# A nanobody on a glutaredoxin domain, one substitution at a time

The surface in question is a patch of a bacterial glutaredoxin domain where strands meet a helix. Tyrosine rings dominate it, with lysines and an acidic residue around them and a polar loop at one side. The binder is a nanobody, which reaches its target through three loops: CDR1, CDR2 and CDR3. Structures and outcomes alike are computed, not measured: a model generates each interface, and the effect on binding is predicted from it.

Target, glutaredoxin domain: MKKVEVYYATYCPYSIKALKMLDEKGIEYKSYAIDDDEDKLREKLGEYYKIEGKVTVPQIIVDNKRIGGYDDIKKLDEEGRFDEIFLG
Starting nanobody: QVQLQESGGGLVQPGGSLRLSCAASGSIFSDSILGWYRQPPGKQREWVATINAIRVTQYADSVKGRFAISRDNAKNTVYLQMNDLKPEDTAVYYCNAEFGSGDSWGQGTQVTVSS

Predicted structure:
Amino acid sequence: MKKVEVYYATYCPYSIKALKMLDEKGIEYKSYAIDDDEDKLREKLGEYYKIEGKVTVPQIIVDNKRIGGYDDIKKLDEEGRFDEIFLG
Amino acid sequence: QVQLQESGGGLVQPGGSLRLSCAASGSIFSDSILGWYRQPPGKQREWVATINAIRVTQYADSVKGRFAISRDNAKNTVYLQMNDLKPEDTAVYYCNAEFGSGDSWGQGTQVTVSS
């Protein structure tokens, strides 16, 4: 099983869309809401994953590799590559 | 491949404190999700706390405010500081390290809270 982590904000529509897509695909994941500590968590994400510029949510991580946000997993699905990345 | 060894368990009075340690062998500790689980007498193993690679922590409701998980990546060690211990915290405590395609478990350390 792939290790999947999602950082999200409860008010963010793209975060909610990403979580719903993972649920619909039957993907097990750990999720972390950043709402209560946004500045600190965005900084940690940027430092650890080497994100240049503004750190957005959601951030989807598979086996310690940053995949990106909602648009990135949507593109993977449209290309037929979602299962390769998330299920292996 | 990766071995985990817990230490720091023992007998303690209610209201007391213990610090559990879990030492790992292996090279990918810093990228792992680390956790503590416990198995009370006659019950199923239950989750206690986790800390991920960027040090986001999560706790079971029953231990929030009393327990603190931390990691020292230089020593390949995860800790569980347990304060204000209660008889219901009596259990064998296991550490867990979750890596990409698998995970590892320690052998467990007994914590007994009794007057």
């Amino acid at each position: 099983m792939k290790k999947v982590e999602v950082y999200y904000a409860t008010y963010c529509p793209y975060s909610i869309k990403a979580l719903k897509m993972l649920d619909e695909k039957g993907i097990e994941y750990k999720s972390y809401a950043i709402d209560d500590d946004e500045d600190k968590l965005r900084e940690k994400l940027g430092e650890y994953y080497k994100i240049e510029g503004k750190v957005t949510v959601p951030q989807i991580i598979v086996d310690n590799k940053r995949i990106g946000g909602y648009d990135d997993i949507k593109k993977l699905d449209e290309e037929g590559r979602f299962d390769e990345i998330f299920l292996g | 491949q990766v071995q985990l060894q817990e230490s720091g368990g023992g007998l303690v009075q209610p209201g007391g404190s213990l610090r559990l340690s879990c030492a790992a062998s292996g090279s990918i500790f810093s990228d792992s999700i680390l956790g503590w689980y416990r198995q009370p007498p006659g019950k199923q193993r239950e989750w206690v706390a986790t800390i991920n690679a960027i040090r986001v922590t999560q706790y079971a409701d029953s231990v929030k405010g009393r327990f603190a998980i931390s990691r020292d990546n230089a020593k390949n060690t995860v800790y569980l500081q347990m304060n204000d211990l209660k008889p219901e915290d009596t259990a064998v405590y296991y550490c867990n390290a979750e890596f990409g395609s698998g995970d590892s478990w320690g052998q467990g350390t007994q914590v007994t809270v009794s007057s």

In the starting design, CDR2 reaches the target's Y7 and Y32 on the strands and L45 and Y48 on the helix. CDR1 sits near the target's K3, E5, K30 and N64, and E98 of CDR3 pairs with K30. Each step below makes two substitutions in the incumbent, the best design so far.

## CDR1 beside the strands and the N64 loop

The binder's D31 hydrogen-bonds to the target's Y48, while its backbone bonds to K3 and N64. I33 rests against the target's K3, E5 and K30. Compared with the starting design, does the version with D31V and I33N improve predicted binding?

No, predicted binding declines, and the starting design stays the incumbent. The model finds no dependable placement for either new residue. A likely factor is that V31, being nonpolar, cannot replace the side-chain hydrogen bond to Y48.

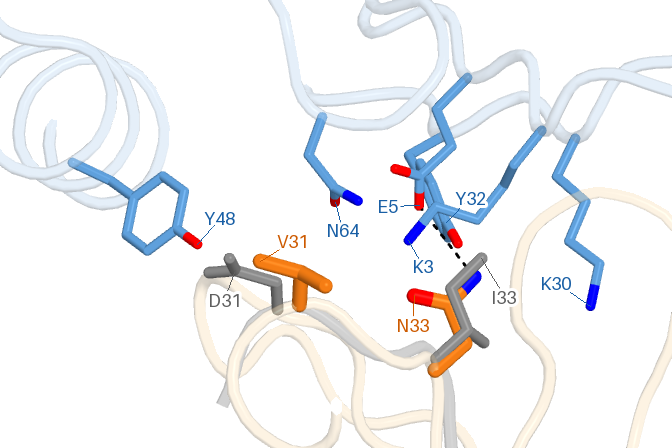
Close-up of D31V and I33N beside the target's K3, E5, K30, Y32, Y48 and N64, with old side chains gray, new ones orange and target residues blue. In every panel, a dashed line is a polar contact in that particular model; some don't hold up in repeat predictions, and the text doesn't count them.

I33 is again up for change, this time along with V56 of CDR2, which lies against the target's Y32. Would you expect I33Y with V56T to help this binder engage its target?

No, the pair is predicted to hinder engagement badly, and the incumbent stands. Neither new residue can be placed with confidence. Threonine is more polar than valine, which may suit the ring of Y32 less well, but the two effects are not separated.

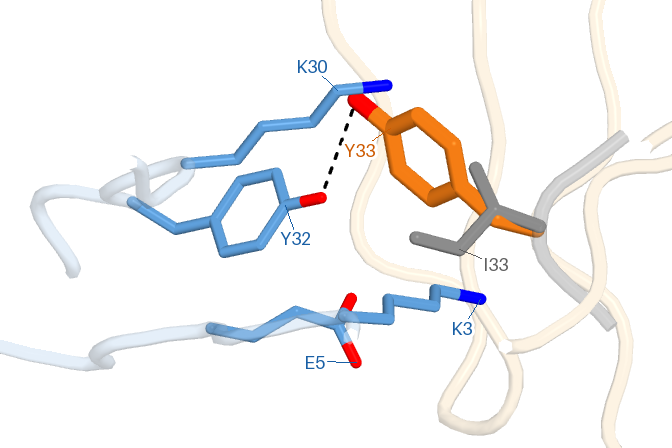
Close-up of I33Y near the target's K3, E5, K30 and Y32.

E98 of CDR3 forms a salt bridge with the target's K30 and also touches K3, close to where I33 sits. What happens to binding with I33L and E98G together?

It gets weaker, by prediction, so nothing is carried forward. The new contacts cannot be read reliably. Glycine has no charge to offer K30, which probably contributes, while the share owed to L33 stays unknown.

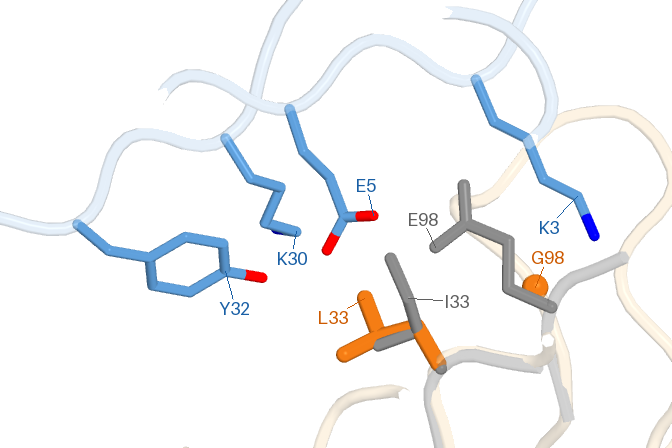
Close-up of I33L and E98G near the target's K3, E5, K30 and Y32.

S30 only grazes the target's Y48, whereas its neighbor D31 holds the hydrogen bond to Y48 and the backbone bonds to K3 and N64. S30D with D31L: good idea or bad idea?

Bad idea; predicted binding drops, and the incumbent is unchanged. The modelled pose is too uncertain to give contacts. Like valine earlier, leucine cannot hydrogen-bond to Y48 through its side chain, a plausible part of the loss.

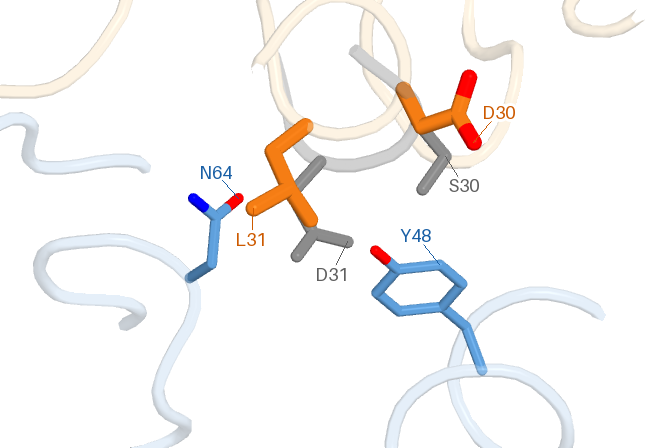
Close-up of S30D and D31L by the target's Y48 and N64.

## CDR2 between the strands and the helix

N52 hydrogen-bonds to the target's E5, Y7 and Y32 and rests against Y32. I54 sits against the target's Y7, L45 and Y48. Compared with the incumbent, does a version with N52D and I54Y bind better?

No, the prediction is a large decline, and the incumbent holds. No trustworthy contacts emerge for either residue. Aspartate puts a negative charge near the target's E5, also negative, which may be part of the trouble.

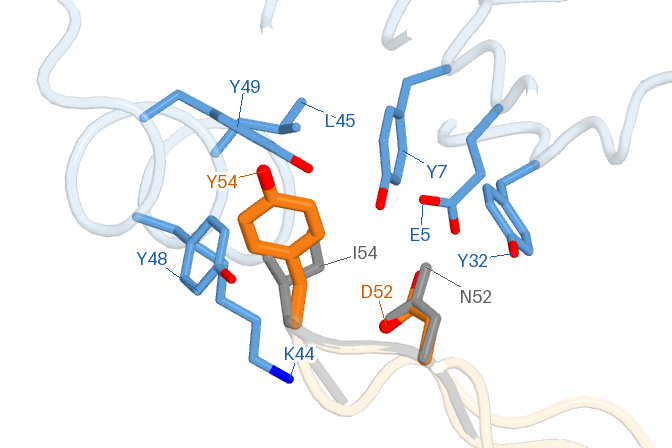
Close-up of N52D and I54Y, laid onto the earlier design's pose, with the target's E5, Y7, Y32, K44, L45, Y48 and Y49.

I33 still touches the target's K3, E5 and K30, and A53 lies against Y48. Would you expect I33N and A53I to help?

No, they are predicted to hinder binding, and the incumbent remains. Here the contacts are readable: N33 hydrogen-bonds to E5, and I53 touches both Y48 and N64. Elsewhere, hydrogen bonds vanish from D31 to Y48, from N52 to E5 and from Q58 to the backbone of the target's S31. Those lost polar contacts probably outweigh the gains.

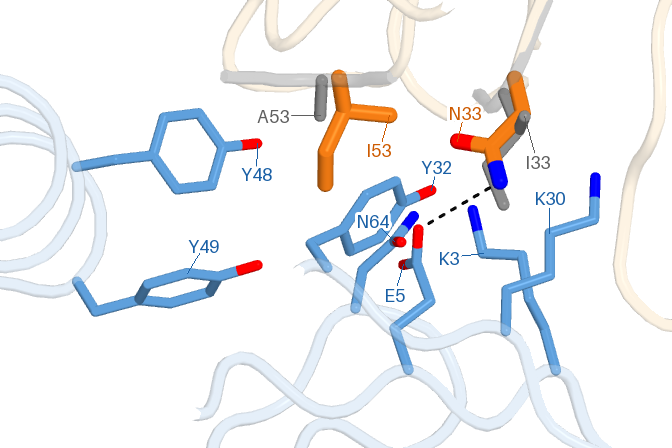
Close-up of I33N and A53I among the target's K3, E5, K30, Y32, Y48, Y49 and N64.

Q58, at the far end of CDR2, hydrogen-bonds to the backbone of the target's S31 and rests against Y32. What happens if Q58L is paired with I33P?

Nothing much; predicted binding is roughly unchanged, and the incumbent is kept. P33 touches only E5, and L58 keeps Y32 but loses the bond to S31. A53 also leaves Y48. In exchange, S32 hydrogen-bonds to K3, and F99 comes to rest against K3 and V4. The likely reading is that gains and losses roughly cancel.

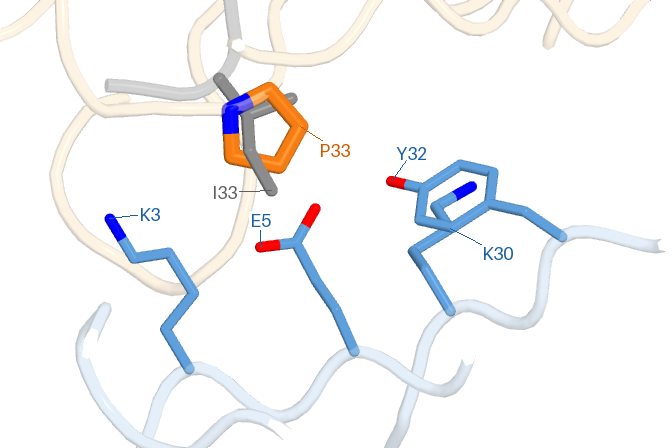
Close-up of I33P near the target's K3, E5, K30 and Y32.

Take the same I33, with its contacts to K3, E5 and K30, and A53 against the target's Y48. Are I33T and A53P a good idea or a bad one?

A bad one; predicted binding falls steeply, and neither substitution is kept. The model commits to no clear pose, so the contacts do not explain the drop or divide the blame.

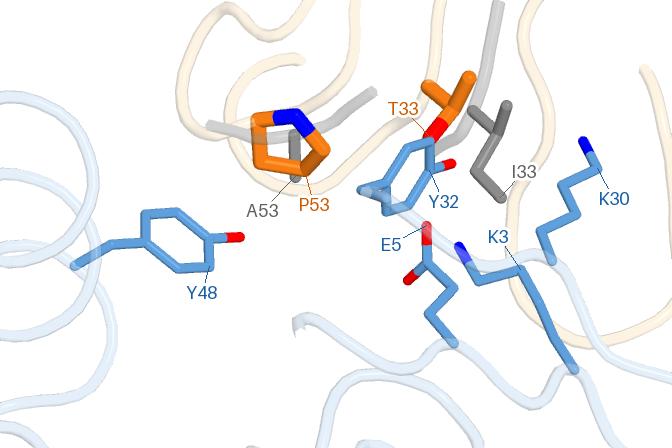
Close-up of I33T and A53P with the target's K3, E5, K30, Y32 and Y48.

N52 has its hydrogen bonds to the target's E5, Y7 and Y32, with A53 beside it on Y48. Does the incumbent gain from N52L and A53I?

No, binding is predicted to decline sharply, and the incumbent stays. The new contacts are unresolved. Leucine's side chain cannot hydrogen-bond, so losing N52's polar links is a probable cause, though I53 may add to it.

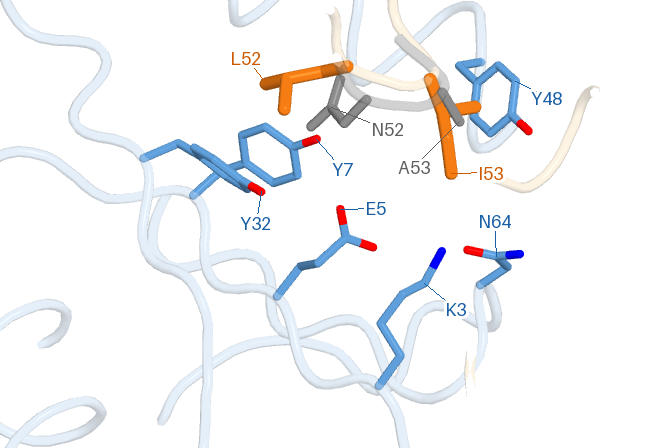
Close-up of N52L and A53I with the target's K3, E5, Y7, Y32, Y48 and N64.

## Where the nanobody meets the helix

S30 grazes the target's Y48, and A53 rests against the same ring. Would S30R and A53V be expected to help the binder engage?

Yes, they should help: predicted binding improves, and R30 and V53 are carried forward in a new incumbent. R30 still only grazes Y48, and V53 keeps its place there. I54 now also touches K44, F99 touches N64, and the backbone of G100 hydrogen-bonds to N64, while N52 loses its bond to E5. The wider set of contacts may explain the gain, but credit cannot be split between the two substitutions.

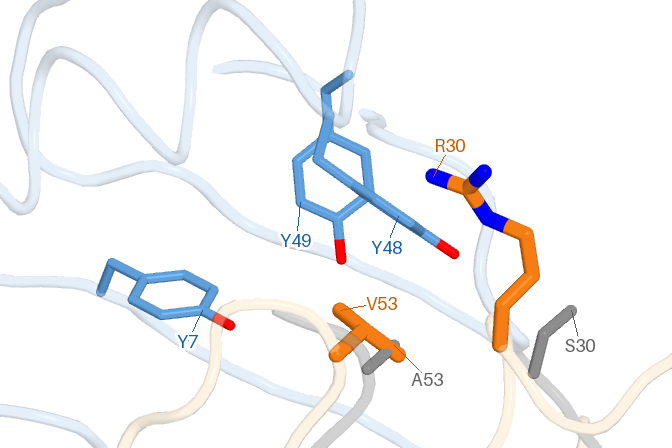
Close-up of S30R and A53V near the target's Y7, Y48 and Y49.

In this incumbent V53 lies against the target's Y48 and F99 against N64. What happens to binding with V53A and F99L?

It is predicted to hold about level, so the incumbent keeps V53 and F99. A53 still touches Y48, but L99 has no lasting contact. D31 regains a backbone bond to K3 and rests against N64, N52 recovers its bond to E5, and G100 loses its backbone bond to N64. Again, the exchange looks roughly even.

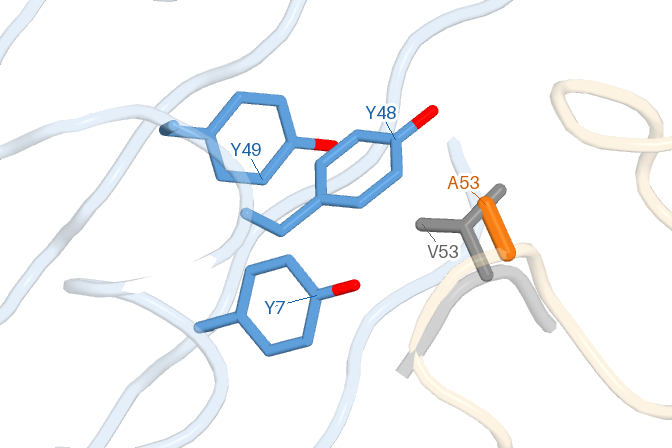
Close-up of V53A near the target's Y7, Y48 and Y49.

R55 only brushes the target's K44, and V56 lies against Y32. Substituting R55E and V56F: good idea or bad idea?

Good idea; predicted affinity rises, and E55 and F56 join the incumbent. E55 forms a salt bridge with K44, and F56 reaches Y32, A33 and L41. D31 loses its backbone bond to N64, and I33 its contacts with E5 and K30. Opposite charge at K44 and a larger aromatic surface by Y32 are the likely reasons, though the two arrive together.

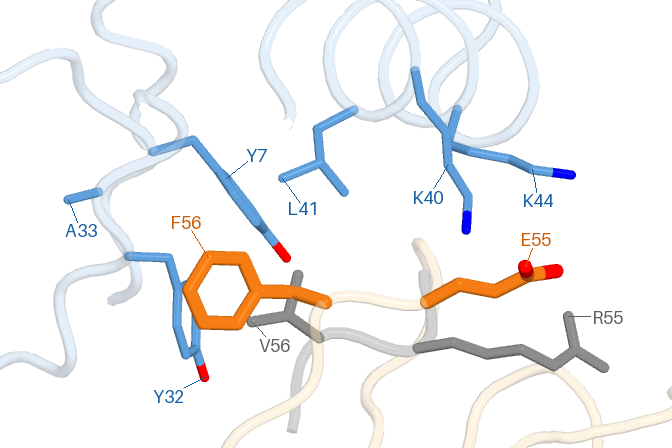
Close-up of R55E and V56F with the target's Y7, Y32, A33, K40, L41 and K44.

## Back around the strands and the loop

I33 now merely grazes the target's K3 and E5, and N52 hydrogen-bonds to Y7. Compared with the incumbent, do I33W and N52V improve binding?

No, a large decline is predicted, and the incumbent is retained. Neither residue settles into a reliable pose. Valine cannot supply N52's hydrogen bond to Y7, a likely contributor, while the effect of W33 cannot be isolated.

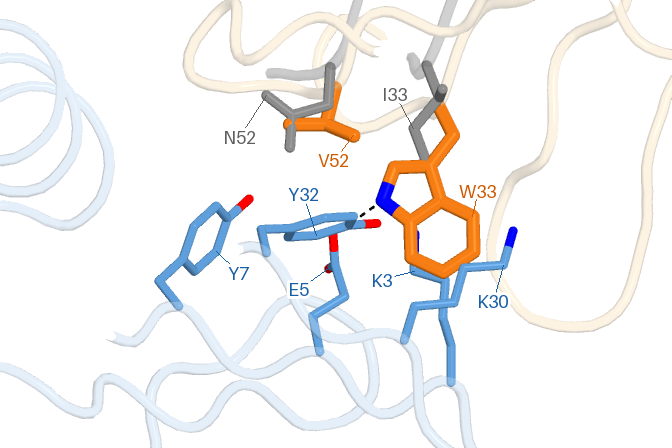
Close-up of I33W and N52V near the target's K3, E5, Y7, K30 and Y32.

T57 and G100 make no lasting contact with the target. Would you expect T57L and G100R to matter?

Yes, they should help; binding is predicted to improve, and L57 and R100 are carried forward. L57 still touches nothing on the target, and R100 lightly meets K3, D63 and N64. I33 again touches K30, and N52 again rests against Y32. Arginine's positive charge near D63 may help, but such light contacts explain the gain only in part.

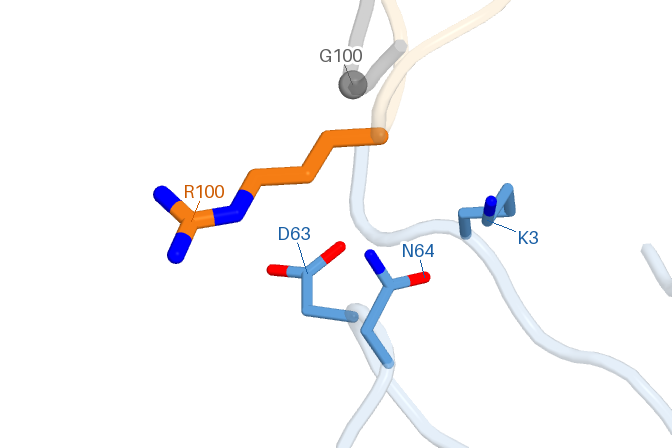
Close-up of G100R with the target's K3, D63 and N64.

V53 rests against the target's Y48, and I54 against Y7, K44, L45 and Y48. What happens to binding with V53I and I54K?

It gets much weaker, by prediction, and the incumbent is untouched. The pose is not dependable. Lysine places a positive charge near K44, which is also positive, so repulsion is a reasonable suspicion.

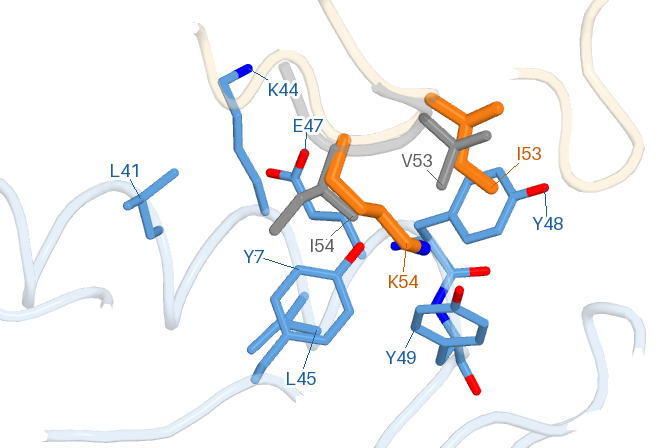
Close-up of V53I and I54K, laid onto the earlier design's pose, with the target's Y7, L41, K44, L45, E47, Y48 and Y49.

I33 touches the target's K30, and F56 lies against Y32, A33 and L41. Are I33Y and F56W a good idea?

A bad one; predicted binding drops, and the incumbent keeps I33 and F56. Y33 rests against E5 and hydrogen-bonds to it. W56 keeps Y32 and hydrogen-bonds to the backbone of A33, but loses L41. N52 no longer rests against Y32, and E98 loses its salt bridge with K30. These losses probably outweigh the new bonds.

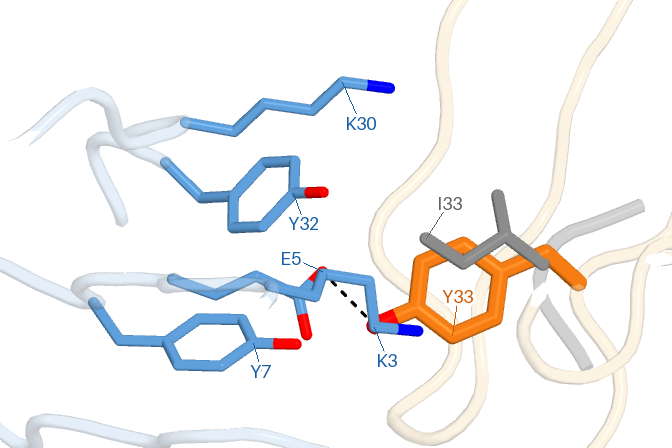
Close-up of I33Y near the target's K3, E5, Y7, K30 and Y32.

I33 still touches the target's K30, while G102 of CDR3 has no lasting contact. Does the incumbent improve with I33K and G102R?

Yes, binding is predicted to improve, and K33 and R102 are carried forward. Yet K33 sits close to K30, a like charge, and R102 meets nothing on the target. N52 loses its contact with Y32, F56 its contact with A33, and E98 its salt bridge with K30. The contacts do not explain this gain.

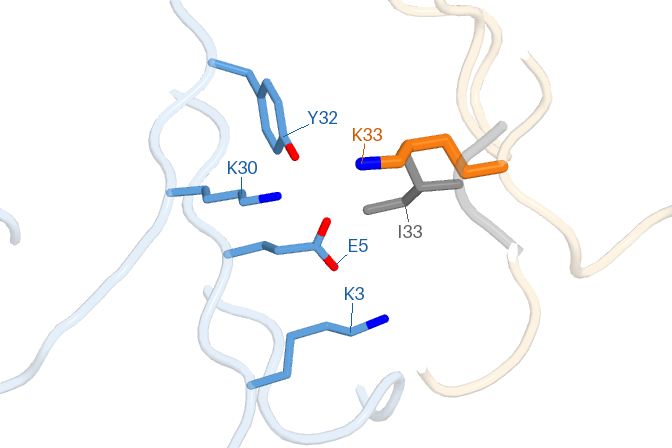
Close-up of I33K near the target's K3, E5, K30 and Y32.

R30 now rests against the target's Y48, and I54 against Y7, K44, L45, Y48 and Y49. Would R30Y and I54Y help engagement?

No, they are predicted to hinder it severely, so R30 and I54 stay. No clear pose emerges. Tyrosine is bulkier and more polar than isoleucine, which may not suit the place I54 fills, but R30Y could share the blame.

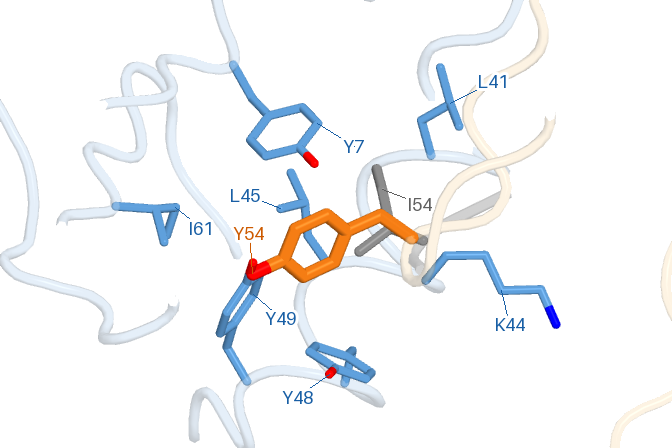
Close-up of I54Y, laid onto the earlier design's pose, with the target's Y7, L41, K44, L45, Y48, Y49 and I61.

The overall best is therefore the incumbent carrying S30R, I33K, A53V, R55E, V56F, T57L, G100R and G102R, predicted to bind far better than the starting design.

Best design: QVQLQESGGGLVQPGGSLRLSCAASGSIFRDSKLGWYRQPPGKQREWVATINVIEFLQYADSVKGRFAISRDNAKNTVYLQMNDLKPEDTAVYYCNAEFRSRDSWGQGTQVTVSS

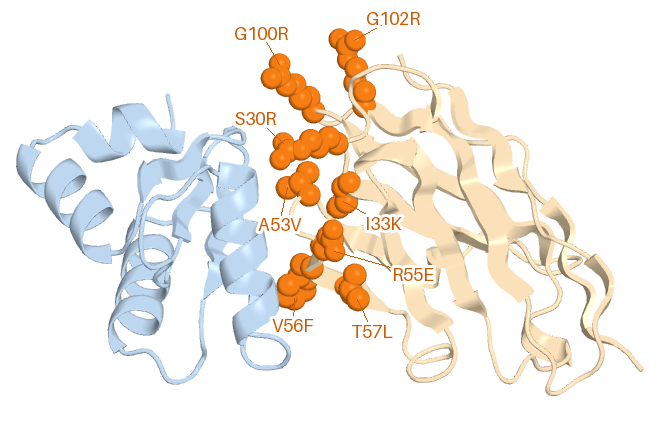
The whole complex, target pale blue and binder pale orange, with side chains that differ from the start as orange spheres.

## What this target wants from a binder

The predictions favor a CDR2 that carries most of the interface. Position 54 wants isoleucine, a nonpolar side chain among the target's Y7, K44, L45, Y48 and Y49; tyrosine and lysine there appear only in pairs that fall far behind. Position 52 wants asparagine, whose hydrogen bond to Y7 persists in the best design; aspartate, leucine and valine all come with large losses. Position 53 accepts a small nonpolar residue against Y48, with valine and alanine about equal, while isoleucine and proline occur only in losing pairs.

At position 55, a negative charge suits K44. At 56, phenylalanine against Y32 and L41 is favored, while threonine and tryptophan sit in weaker pairs. In CDR1, keep D31 for its hydrogen bond to Y48, since both nonpolar replacements accompany declines, and prefer arginine at 30 over aspartate or tyrosine.

Position 33 is less clear. Lysine belongs to an improving pair, proline to a level one, and asparagine, leucine, threonine, tyrosine and tryptophan to losing ones, without a contact pattern that explains the order. The gains that arrive with L57, R100 and R102 are likewise poorly explained. E98G accompanies a loss, yet the best design lacks the E98 salt bridge, so that bond seems useful at most, not essential.

Every step changes two residues, so these preferences are leads, not proofs. Above all, avoid disturbing N52 and I54, and avoid placing positive charge against K44.